# Editing a minibinder against a Clostridium lantibiotic biosynthesis protein

The target is a lantibiotic biosynthesis protein from Clostridium, possibly just one domain of it.

Target sequence: MNKKNITMYIVTSFTITCSILLMGCSKVTQLIDTGKKNLEISKTLPDYTLDETNFKEISIDNKIYTINEECINQNDLEAPIGKISKEFTIDENNNVLNKDELTKIYVIPNEKSEEKRIHLIFGWIYSIKSTDSNEFIAINVNNEYKLATIKK

The binding site spans several helices, a group of strands and their neighboring loops. Our binder has 91 residues and meets it with two helices.

Starting binder: SSSSSSESEEEIEEEREELEKKYEKKKKEYIETLEFLEGMILELRKENSDSSFDKFLLKVAKFLYKIVFKSFSNFRTIYEKKLQKIMKKLQ

Predicted starting complex, target first:
């Protein structure tokens, strides 16, 4: 019934691509099953709160972390420990553009996207190898894993 | 005044609500797909070290993530343009 689901298209494309190159599908099946299990894990991850006035602070249970510009290598990530799983469109001053503001700023329908709009996607939060998650965590922002440090 | 003739304010609001409903549904699908791919990428990093096949799968998963991310950003832009057209009818 839901043949147009984006996830199903991605799974199918990944499976076909890998099957053509492998001539054997058991590893591909295992990875797809892992991806399905990760969707279930996402449902159980604690929700962190993002400060939507600056997009630089995330918090849980009275702990506030500041997101730094420093990126963490994916190989140094350990376990998912939380999520934000939200998206935002912001201007160059980090102001959230609600739908009324979006229509005011975006007035020329055929213009290229030279406007200073930034689409942010916040994903999962991870522990970092050999560190204390009460001090250091990583947050996926636009597919970059940014260091976040506890704010005293 | 010289806006879309014959459309009532009620019809325009229905159009807006339908657009928002479609956007929210598709947004949820995009976010779920990105999380699906994020999980696969994480597991591929943990499991493999030396297999050239596992390195290839990791590259494919990262590429698919990039494509889905860009597709979502483009979809957001299209939504914004459609919303602008609808809101112009109310002015």
């Amino acid at each position: 019934m839901n043949k147009k689901n984006i996830t199903m298209y991605i799974v199918t494309s990944f499976t076909i691509t890998c099957s053509i190159l492998l001539m054997g599908c058991s590893k591909v099946t295992q990875l797809i099953d892992t991806g399905k299990k990760n969707l279930e894990i996402s449902k159980t991850l604690p929700d962190y709160t993002l400060d939507e006035t600056n997009f630089k602070e995330i918090s849980i249970d009275n702990k506030i972390y500041t997101i730094n510009e420093e990126c963490i290598n994916q190989n140094d990530l350990e376990a998912p420990i939380g999520k934000i799983s939200k998206e935002f469109t912001i201007d160059e001053n980090n102001n959230v553009l609600n739908k009324d503001e979006l229509t005011k700023i975006y007035v020329i329908p055929n213009e290229k996207s030279e406007e200073k709009r930034i689409h942010l996607i916040f994903g999962w939060i991870y522990s970092i190898k050999s560190t204390d998650s009460n001090e250091f965590i990583a947050i996926n922002v636009n597919n970059e894993y940014k260091l976040a440090t506890i704010k005293k | 005044s010289s806006s879309s003739s014959s459309e009532s304010e009620e019809e325009i609001e229905e159009e807006r609500e339908e657009l928002e409903k479609k956007y929210e549904k598709k947004k949820k699908e995009y976010i779920e797909t990105l999380e699906f791919l994020e999980g696969m990428i994480l597991e591929l990093r943990k499991e493999n070290s030396d297999s050239s096949f596992d390195k290839f799968l990791l590259k494919v998963a990262k590429f698919l993530y990039k494509i889905v991310f860009k597709s979502f950003s483009n979809f957001r832009t299209i939504y914004e343009k459609k919303l602008q057209k609808i809101m112009k009818k109310l002015q």

The structures and effects described here come from a computational model, so they are plausible predictions that no experiment has checked. Each mutant is made from the best design so far and compared with it. Edits always refer to the binder.

## E35N

In the binder's first helix, E35 hydrogen-bonds to target S42 and S85 and rests against W124. Swapping it for asparagine is predicted to be harmful, and the edit is dropped. The model no longer places the binder with confidence. Asparagine is shorter and uncharged, and may fail to reach partners that this design depends on.

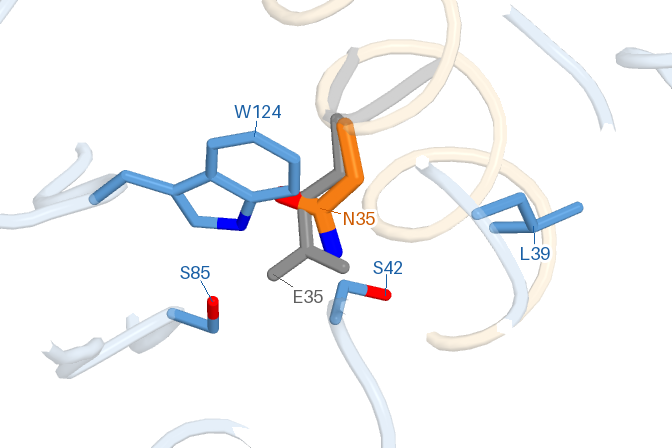
E35N beside target S42, S85 and W124, with the old side chain gray, the new one orange and target residues blue. In every panel, a dashed line is a polar contact in that particular model; the text follows the consensus of the predictions, so the two can differ.

## F53W

F53, in the binder's second helix, lies against target K27. Tryptophan here is predicted to be harmless but no improvement, so F53 stays. The binder shifts position and W53 only grazes target G24, suggesting that the larger ring finds little extra to hold.

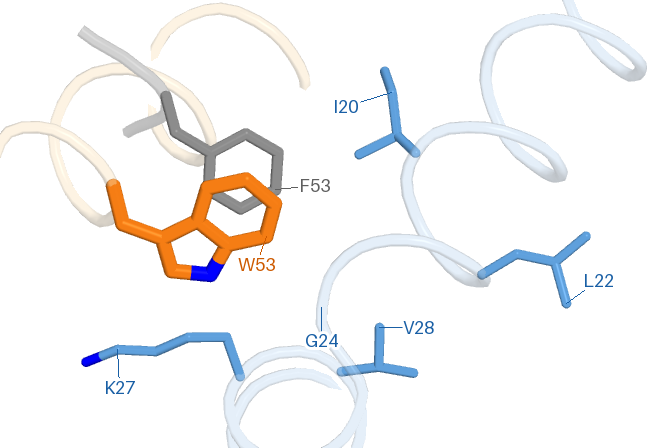
F53W with target G24, K27 and V28.

## F56M

Binder F56 has no consistent contact with the target. The prediction for methionine is neutral, and it is not kept. M56 just brushes target L21, while binder E38 gains a hydrogen bond to target Y145 and loses its packing on W124. The position probably contributes little in this pose.

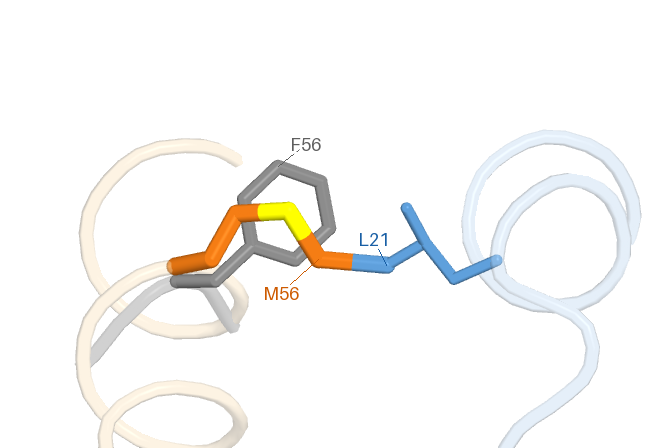
F56M next to target L21.

## E43Q

Binder E43 sits against target T34. Glutamine is predicted to be helpful, and this mutant becomes the best design so far.

Q43 still rests on T34, and new packing appears elsewhere: binder I31 on target S85, and binder L57 on target K27. Glutamine keeps glutamate's shape without its charge, which may be easier to bury beside the target's uncharged T34 and L31.

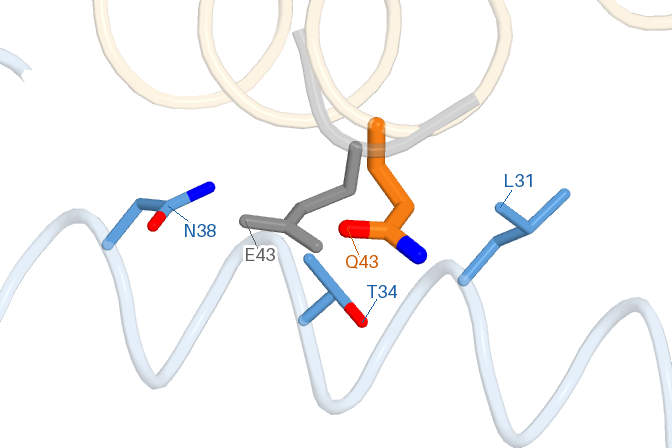
E43Q among target L31, T34 and N38.

## K27S

The binder's own K27 leans on target E87. Shortening it to serine is predicted to help, so it is carried forward with E43Q.

S27 hardly reaches E87, though binder I31 now also packs against target K86. Removing a lysine beside a glutamate looks costly, but the pair showed no salt bridge. A smaller side chain may let the helix settle against the strand; the contacts alone don't explain the gain.

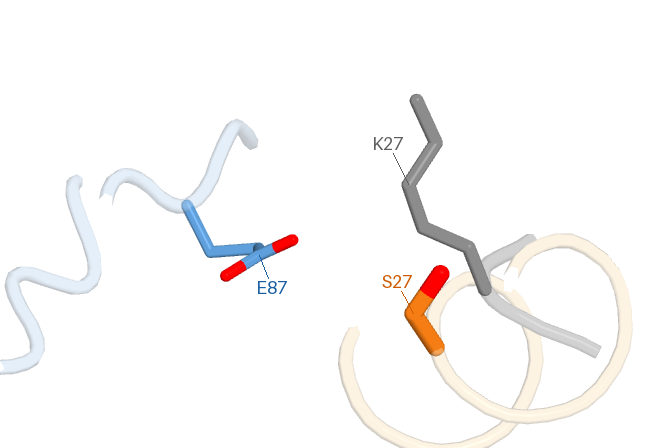
K27S near target E87.

## E35N on E43Q + K27S

In this background, binder E35 hydrogen-bonds to target S85 and packs against W124. Asparagine again comes out as harmful in the prediction and is discarded. N35 only skims target N38, L39, S42 and W124, and binder I31 loses its contact with target K86. The bond to S85 is gone, which plausibly loosens this stretch of helix.

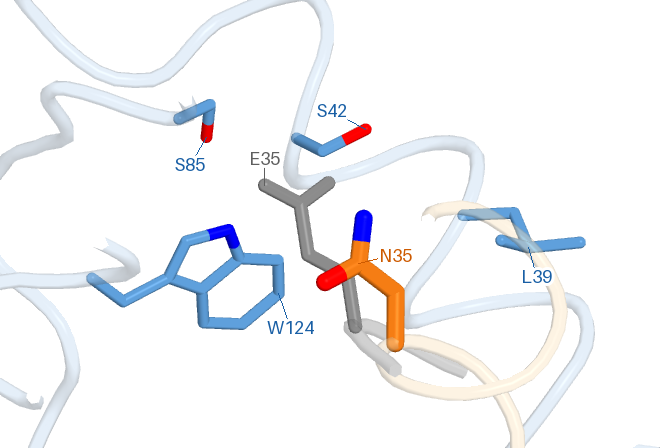
E35N with target L39, S42, S85 and W124.

## I31H

Binder I31 packs against S85 and K86 on a target strand. Histidine is predicted to be very helpful, and it joins E43Q + K27S in the best design so far.

H31 keeps that packing and adds hydrogen bonds to the backbone of target S85 and to E87. Binder S27 now hydrogen-bonds to E87 too, although binder L34 and F72 lose packing on target I121 and H119, respectively. Histidine likely suits this polar strand because it offers both a flat surface and nitrogens that can pair with exposed groups, which isoleucine cannot do.

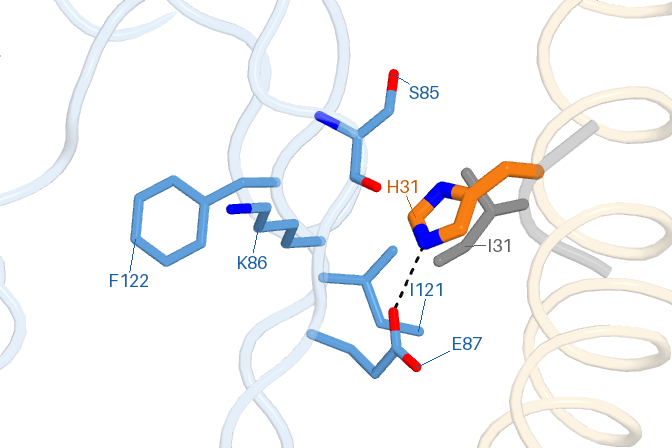
I31H alongside target S85, K86 and E87.

## E35N on E43Q + K27S + I31H

Binder E35 now hydrogen-bonds to target S42, S85 and W124, packs on W124, and has a backbone hydrogen bond with N38. This time asparagine is predicted to be harmless, though with no gain E35 stays.

N35 retains the N38 bond and the W124 packing but loses the other hydrogen bonds. A reasonable inference is that binder H31 now secures the target strand, making the glutamate dispensable. The same edit can cost more or less depending on its neighbors.

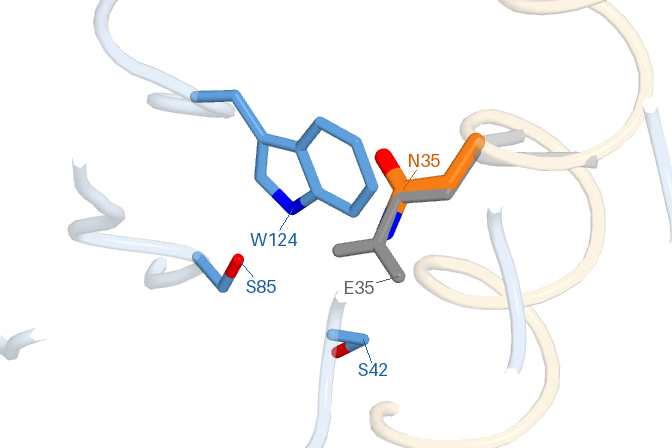
E35N facing target S42, S85 and W124.

## L42F

Binder L42 nestles against target Q74, L77 and Y126. Phenylalanine makes no real predicted difference and is set aside. The ring keeps L77 and Y126, leaves Q74, and spreads over the target loop at E78, A79 and P80. Contacts elsewhere both come and go, so the broader coverage may simply be an even trade.

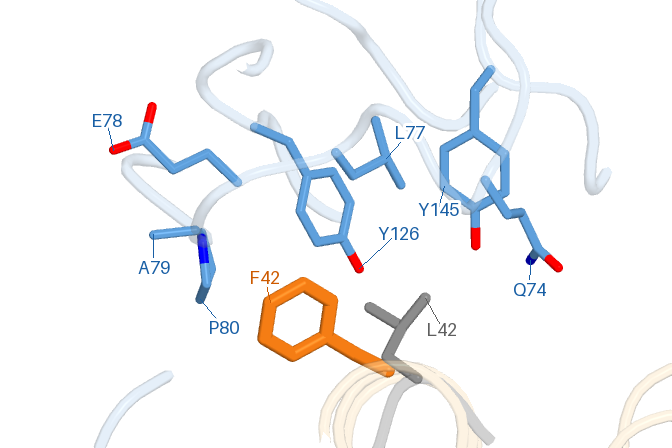
L42F with target Q74, L77, P80 and Y126.

## E35W

Tryptophan replaces binder E35, with its hydrogen bonds to target N38, S42, S85 and W124. The edit is predicted to be harmless, without earning a place. W35 makes none of those bonds and instead lies across target L39, S42, K83, S85 and W124. Packing may compensate, though the asparagine result suggests there is little to compensate for once H31 is present.

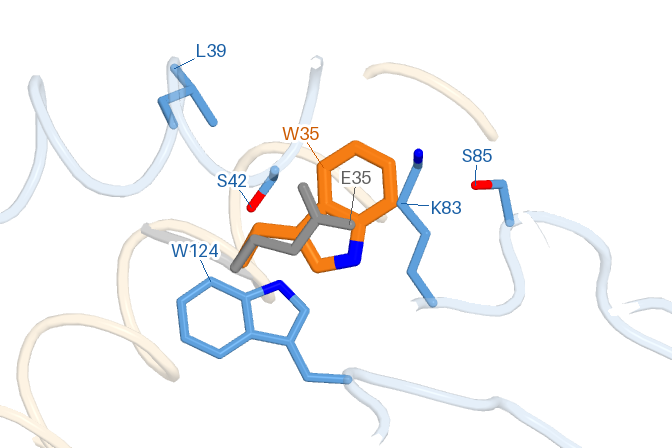
E35W amid target L39, S42, K83, S85 and W124.

## K88I

Near the end of the binder's second helix, K88 has only a glancing contact with target I105. The model rates isoleucine as neutral, so the lysine remains. I88 packs on target V107, while binder E38 loses its packing on target Y145. A hydrophobic contact at this outer edge seems to add little.

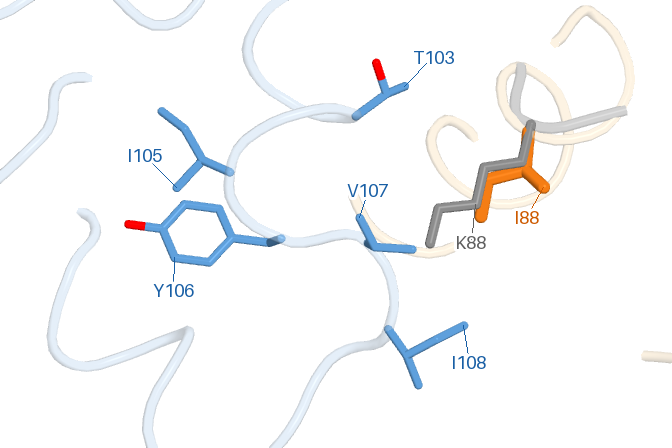
K88I near target I105 and V107.

## A61L

Binder A61 scarcely reaches target F14. Enlarging it to leucine is predicted to neither help nor harm, and alanine is retained. L61 does pack on F14, but binder L57 loses target C18 and L31. The added bulk may be displacing a neighbor, leaving no net gain.

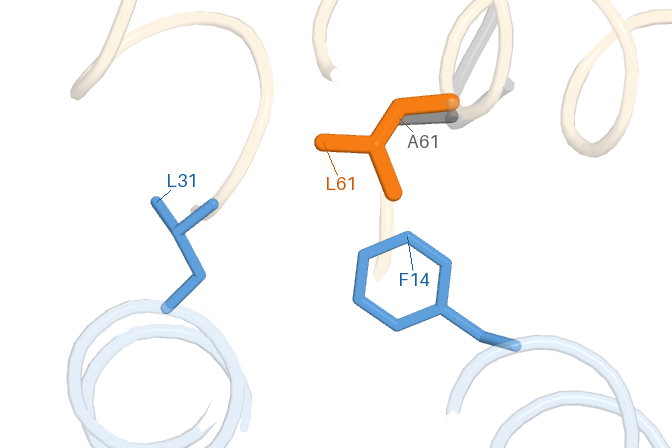
L61 of the A61L mutant with target F14 and L31.

## E20R

Binder E20 forms a salt bridge with target K99. Reversing the charge with arginine is harmless according to the prediction, but brings no benefit and is not adopted. R20 has no stable partner, and binder K26, Y30 and T33 lose their packing on target I6. The bridge probably matters little, as is common where water can reach both charges.

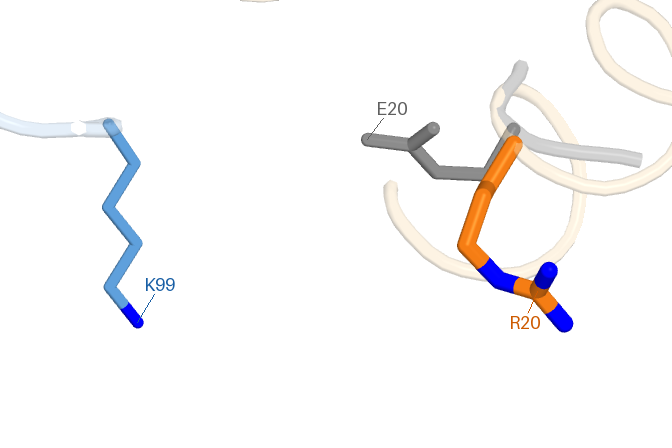
E20R beside target K99.

## L42Y

Tyrosine takes the place of binder L42, which contacts target Q74, L77 and Y126. The predicted result is level with the best design so far, so leucine stays. Y42 moves onto target A79 and P80, and binder H31 loses its bond to the S85 backbone, while binder E38 gains contacts with target W124 and N140. As with phenylalanine, a ring appears to rearrange the packing without improving it.

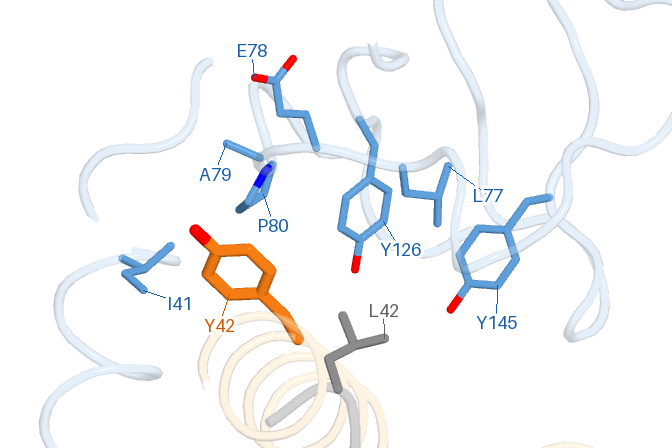
L42Y with target L77, A79, P80 and Y126.

## E35Y

Here tyrosine replaces binder E35, the hydrogen-bond partner of target N38, S42, S85 and W124. It is predicted to be harmless, no more, and is not carried forward. Y35 packs against target S42, K83, G123 and W124 without the old bonds. Asparagine, tryptophan and tyrosine all preserve the W124 contact alongside H31, which may be all this position still needs.

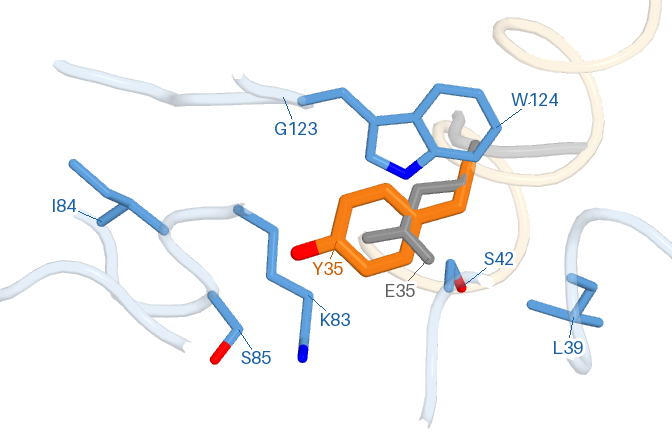
E35Y among target S42, K83, G123 and W124.

## The resulting design

The best design overall is E43Q + K27S + I31H. It is predicted to be far better than the start, with a confidently modelled interface.

Final binder: SSSSSSESEEEIEEEREELEKKYEKKSKEYHETLEFLEGMILQLRKENSDSSFDKFLLKVAKFLYKIVFKSFSNFRTIYEKKLQKIMKKLQ

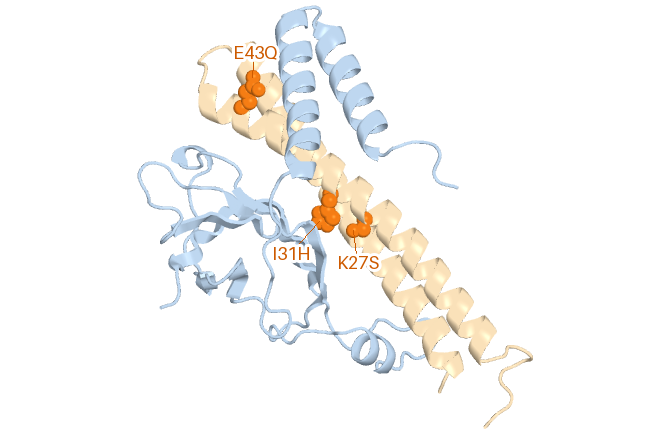
The whole final complex, with the target pale blue, the binder pale orange and the side chains that differ from the start as orange spheres.

## What this target wants

Above all, the predictions favor a side chain that both packs and hydrogen-bonds along the target's S85–E87 strand, as histidine does at binder position 31. They also favor small, polar serine at binder 27, facing target E87, and neutral glutamine at binder 43, which in the final model hydrogen-bonds to target T34.

Around these, binder F36, M40, F53, L57, V60 and L64 cover the target's hydrophobic helical surface, including V11, F14, L21 and L31, while binder F69 and F72 rest on target I121. Binder E38 hydrogen-bonds to target Y126, N140 and Y145, and binder E80 pairs with target R117. Most of these positions were never edited, so their importance is inferred from the structure.

The predictions argue against shortening binder E35 to asparagine when H31 is absent; with H31, that position tolerates quite different side chains. They give no reason to add bulk at binder 42, 53 or 61, to make 88 hydrophobic, or to reverse the charge at 20. In these models, matching the target's polar groups does more than covering extra surface.